# Nanobody variants against an Alteromonadales DUF2750 protein

A tryptophan sits on a helix of the target, a DUF2750 domain-containing protein from Alteromonadales, with a lysine beside it and hydrophobic side chains nearby. The starting nanobody was modelled against this site. All structures and binding effects reported here were computed, and none were measured.

Target sequence: MSELTEKQIAAIDSMSDQVRFDHLLKNIKQQQSVWTLANDSGCLLIDTGEEQCLLLFSHEQLAAYWGAQEHQEFQPLEIQLSVFTEKWLPGMANDGFYLACQPNLQGEAFVESPTEFAASFI

Starting nanobody: EVQLVESGGGLVQPGGSLTLSCAASGASISTDEMAWYRQAPGKKRELVAFITWGGNTRYMDSVKGRFTISRDNAKNSVYLQMNSLRAEDTAVYYCAAWDGPFRPSSWGQGTLVTVSS

Numbering runs sequentially along each chain, not by an antibody scheme. Each variant was compared with the working design, the best sequence up to that point.

## 1. F102L

Binder F102, in CDR3, rested against target L45 and F97. The predicted outcome of F102L for engagement of the target was a loss. The variant could not be placed reliably. Leucine is also hydrophobic, but probably covered this patch less fully than the ring.

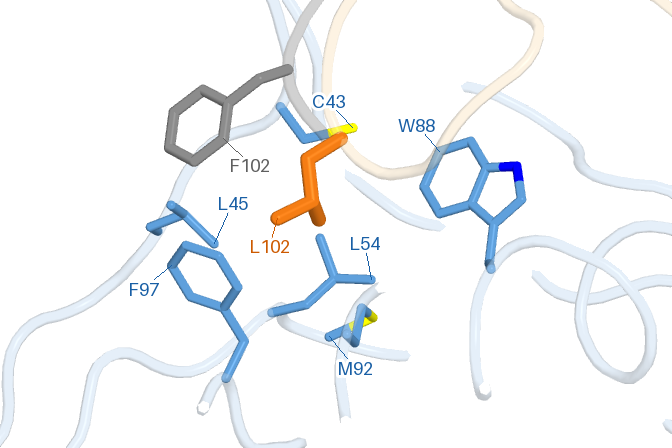
F102L near target L45, W88 and F97, with the old side chain gray, the new one orange and target residues blue. Here and below, any dashes link polar atoms that lie close in one sampled model; only those that persist from model to model count as bonds in the text.

## 2. F50E

F50E put an acid in CDR2, where binder F50 lay against target L77. The edit was flagged for a large predicted affinity loss. No dependable pose emerged, plausibly because burying a carboxylate against leucine strips away its water without supplying a polar partner.

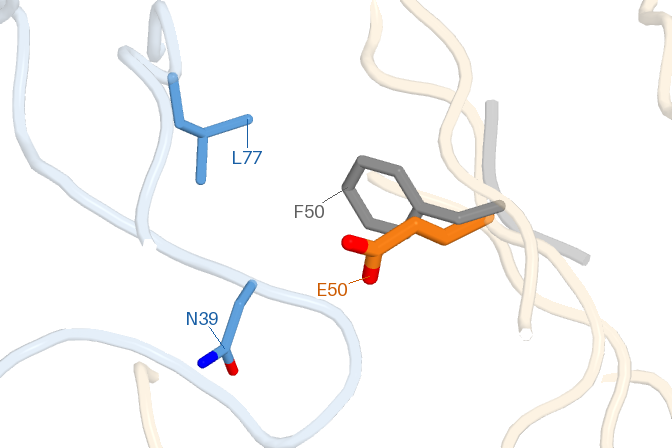
F50E with target N39 and L77.

## 3. D99F

Binder D99, in CDR3, only grazed target K87 and W88. Predicted affinity for the D99F variant went down sharply. Its binding geometry was uncertain, but the aspartate may have attracted the lysine, since opposite charges need little direct contact to interact.

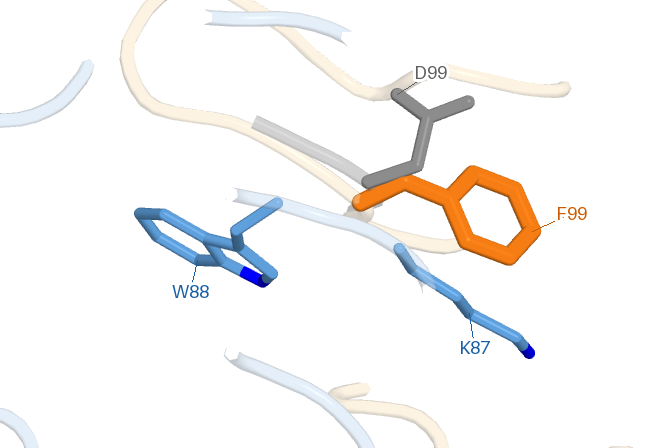
D99F beside target K87 and W88.

## 4. D32N

Binder D32, in CDR1, formed a salt bridge with target K87. The computed outcome of D32N for target engagement was a large loss, with no reliable pose. Asparagine keeps roughly the same shape, so the missing charge was the likely cause.

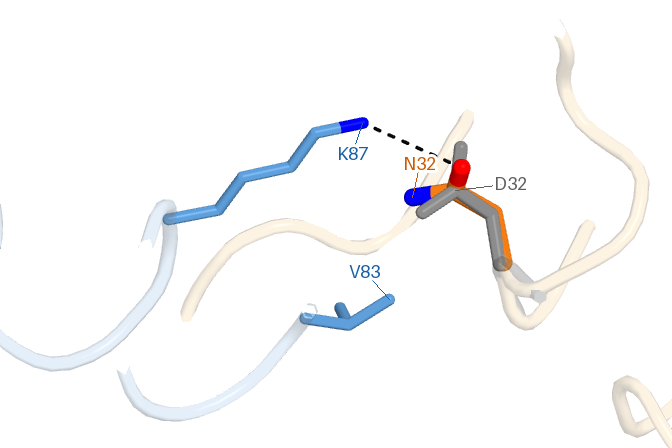
D32N with target V83 and K87.

## 5. F50Y

F50Y added a hydroxyl to the CDR2 ring that met target L77. It drew a flag for a steep fall in predicted affinity, and the complex was poorly defined. Together with F50E, this suggested that the position tolerated polar groups badly, even with the ring retained.

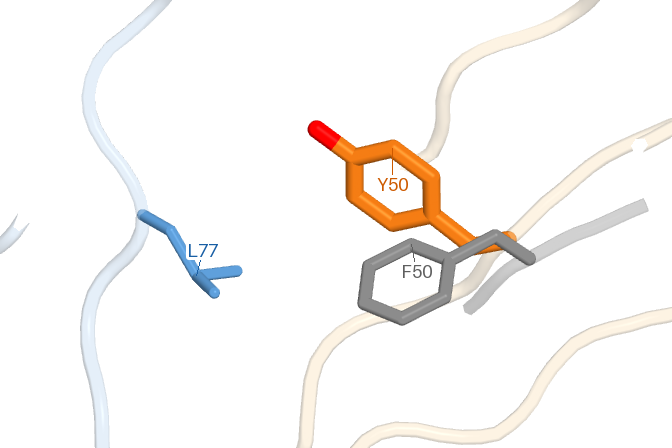
F50Y next to target L77.

## 6. D32G

D32G removed the CDR1 side chain that paired with target K87. Predicted affinity dropped far below that of the working design, and no trustworthy pose remained. Glycine may have loosened the loop, but loss of the salt bridge would account for both this result and D32N.

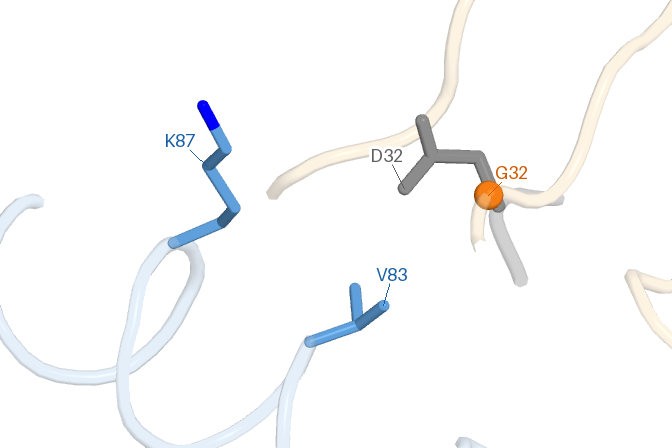
D32G near target V83 and K87.

## 7. W53N

Binder W53, in CDR2, lay against target E78 and Q80 and hydrogen-bonded to the E78 backbone. The outcome of W53N was a large loss of modelled binding. The new contacts could not be assigned. In this working design, asparagine apparently could not replace what the indole supplied.

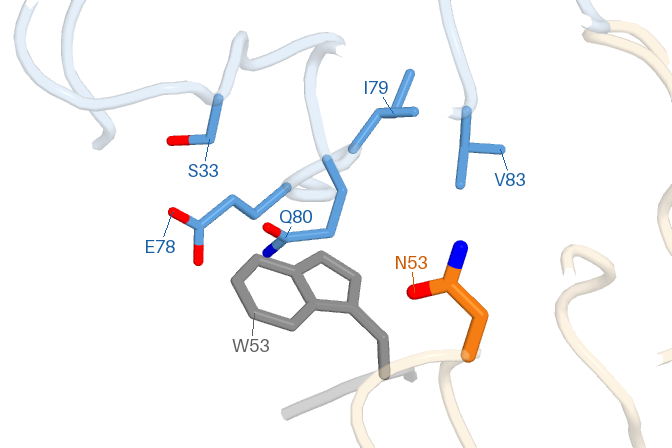
W53N with target E78, I79 and Q80.

## 8. P101M

Binder P101, in CDR3, nestled among target C43, W88, M92 and F97, with a main-chain hydrogen bond to the C43 backbone. P101M was flagged for much weaker predicted binding and gave no convincing pose. Proline probably held the backbone in register while fitting a space unsuited to the longer methionine.

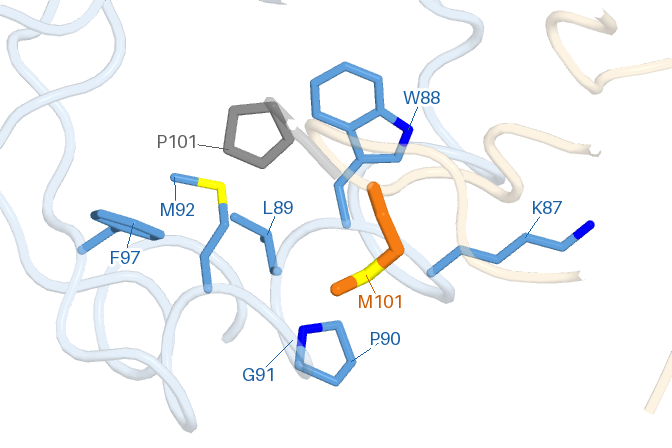
P101M laid onto the earlier design's pose, with target W88, M92 and F97.

## 9. D99Q

D99Q put a neutral amide where the CDR3 aspartate brushed target K87 and W88. Predicted affinity went down steeply, and the placement was unreliable. Since a polar replacement also fared badly, lost charge seemed a better explanation at this position than aromatic bulk alone.

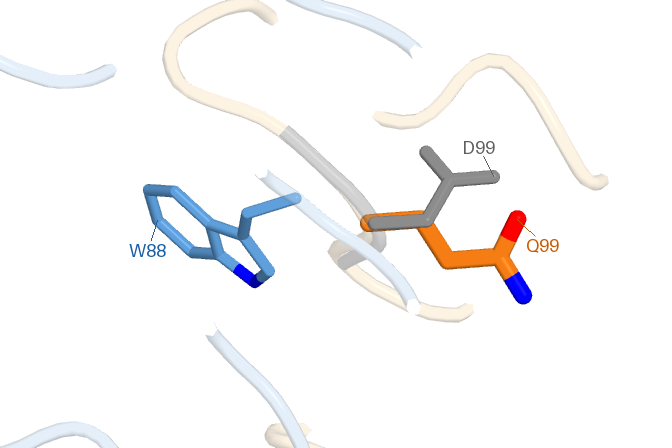
D99Q beside target W88.

## 10. S28Q

Binder S28, in CDR1, had no lasting contact with the target. The predicted outcome of S28Q for engagement was essentially no change. Glutamine just reached target K87, probably too lightly to matter. The starting sequence remained the working design.

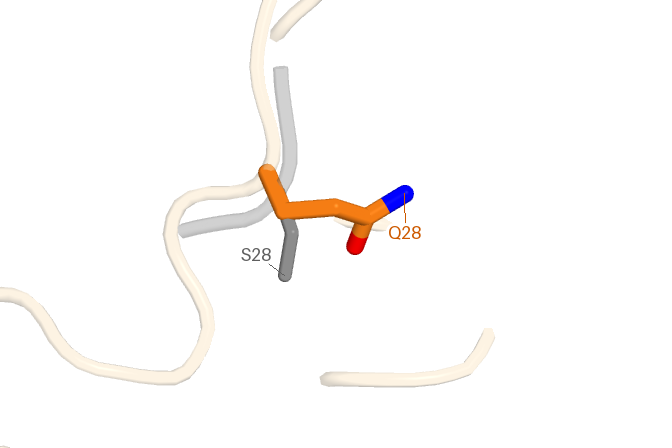
S28Q, with no target residue close enough to be drawn.

## 11. R103G

R103G removed a long, positive CDR3 side chain that made no consistent target contact. The flag on this edit was a large predicted affinity gain, and it was carried into the working design.

Glycine made no consistent contact either, so contacts did not explain the gain. It may have let the loop adopt a backbone shape that is difficult for other residues, or relieved crowding near binder P101 and F102.

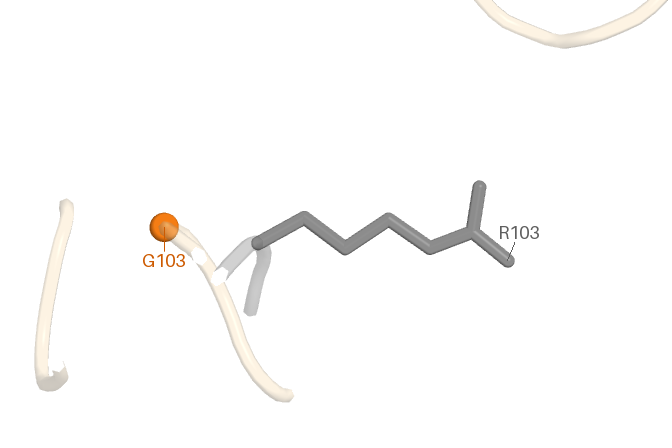
R103G, with no target residue within drawing range.

## 12. D99Y

With G103 in place, D99Y replaced the CDR3 acid that lightly touched target K87 and W88. The outcome for predicted engagement was a large loss.

Tyrosine lay against target K87, and binder W53 gained contacts with target S33 and I79. However, binder W98 lost both its packing and its backbone hydrogen bond to target W88. The added contacts apparently could not repay the lost charge and the disturbance to the neighbouring residue.

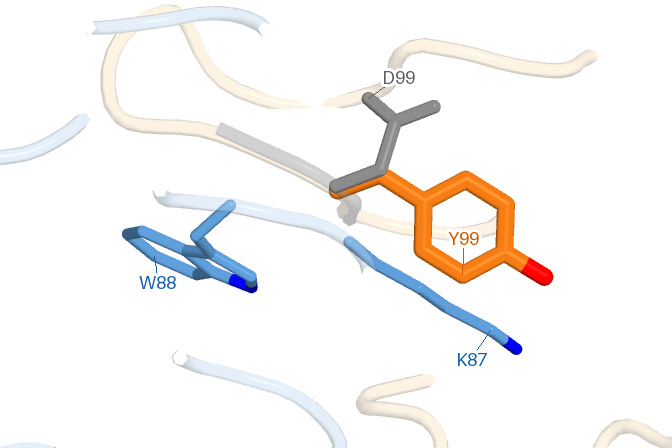
D99Y with target K87 and W88.

## 13. D99F

D99F was repeated in the G103 background, again replacing the aspartate that skimmed target K87 and W88. It was flagged for a large loss in computed affinity.

The ring met target K87, and binder framework residue Y37 gained a hydrogen bond to the target D40 backbone. Binder W53 lost its hydrogen bond and packing with target E78, while binder W98 lost its backbone bond to target W88. As with tyrosine, covering the lysine seemed a poor substitute for complementing its charge.

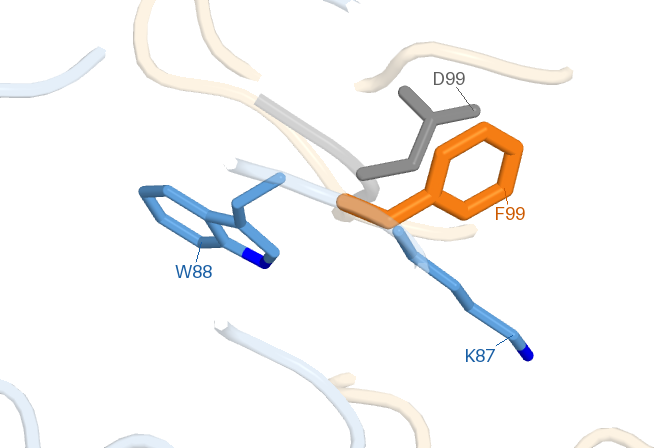
D99F near target K87 and W88.

## 14. W53S

W53S shrank the CDR2 residue that touched target E78 and Q80 and bonded to the E78 backbone. Predicted affinity went up, and the edit joined R103G in the working design.

Serine only brushed target Q80 and V83, but contacts shifted around it. Binder T31 left target Q80 to rest on V83 and hydrogen-bond to K87, and binder Y37 bonded to the target D40 backbone. Binder E33 and R58 lost their contacts with target L77 and Q75, respectively.

The small side chain may have let the nanobody settle differently. Smaller size was no general rule, given W53N, although that variant still carried R103. The effects of side chain and background could not be separated.

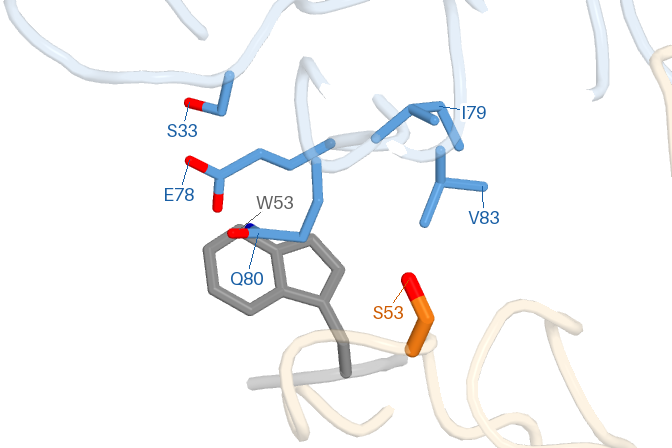
W53S with target E78, Q80 and V83.

## 15. N56G

Binder N56, in CDR2, hydrogen-bonded to target E78. The outcome of N56G was about the same predicted engagement, and the edit was not kept. Glycine had no persistent target contact, suggesting that the bond had offered little advantage over bonding to water.

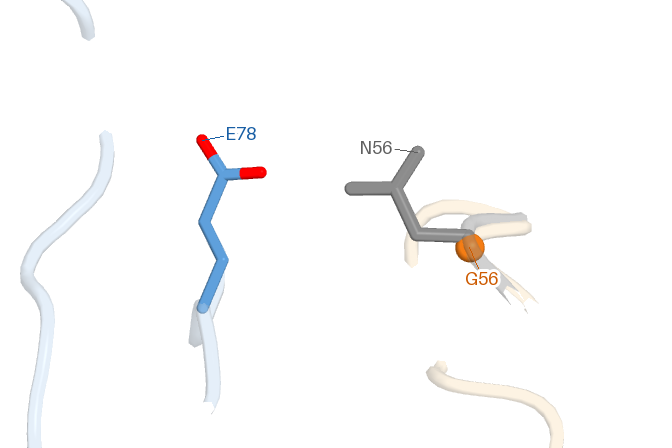
N56G beside target E78.

## 16. G103S

Binder G103, in CDR3, by now lightly touched target S41 and G42. G103S was flagged for a large predicted affinity loss, with no reliable pose. Both serine and arginine thus fared far worse than glycine, which pointed to backbone freedom or tight clearance more than to charge.

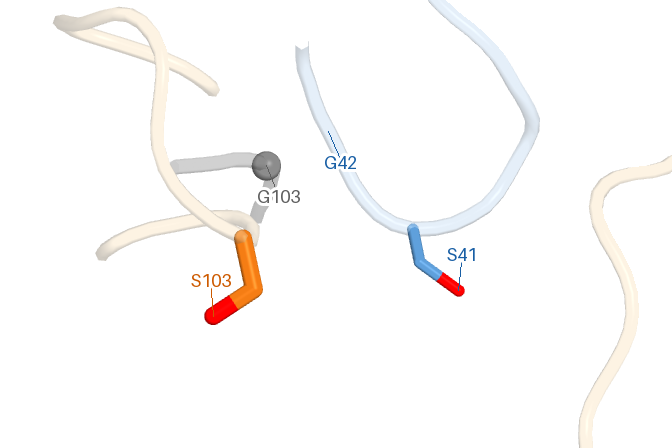
G103S with target S41 and G42.

## The final design and what the target favors

The best design carried R103G and W53S. It was predicted to bind far better than the start, with a confidently modelled interface.

Final nanobody: EVQLVESGGGLVQPGGSLTLSCAASGASISTDEMAWYRQAPGKKRELVAFITSGGNTRYMDSVKGRFTISRDNAKNSVYLQMNSLRAEDTAVYYCAAWDGPFGPSSWGQGTLVTVSS

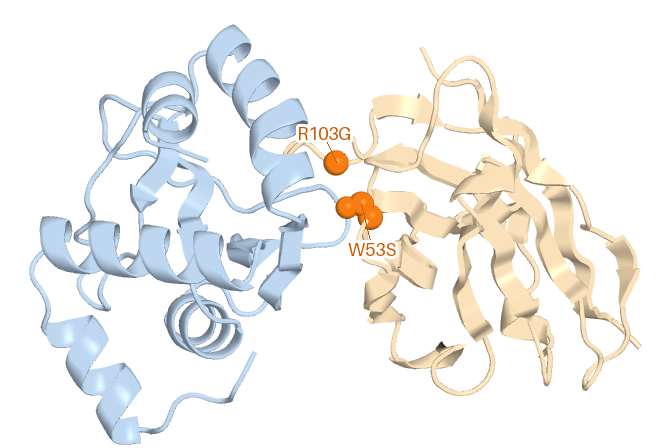
The whole final complex, with the target pale blue, the binder pale orange and the edits W53S and R103G as orange spheres.

The predictions favored a closely fitted, hydrophobic CDR3. Binder P101 sat among target C43, L54, W88 and M92 and bonded to the C43 backbone. Binder F102 covered target L45 and F97, while binder W98, which was never varied, lay against target A38, S41 and G42. In CDR2, F50 supplied a nonpolar ring for target L77.

Near target K87, the predictions favored aspartate at binder positions 32 and 99. They also favored glycine at binder position 103 and, with that glycine present, serine at 53. Binder positions 28 and 56 were indifferent to the edits tried.

The binder changes to avoid, on these predictions, were neutralizing either aspartate, adding polarity at 50, exchanging P101 for a longer side chain, shrinking F102 and giving position 103 a side chain. Positions 99 and 103 mattered greatly despite scant contact, so light contact alone did not mark a residue as free to change.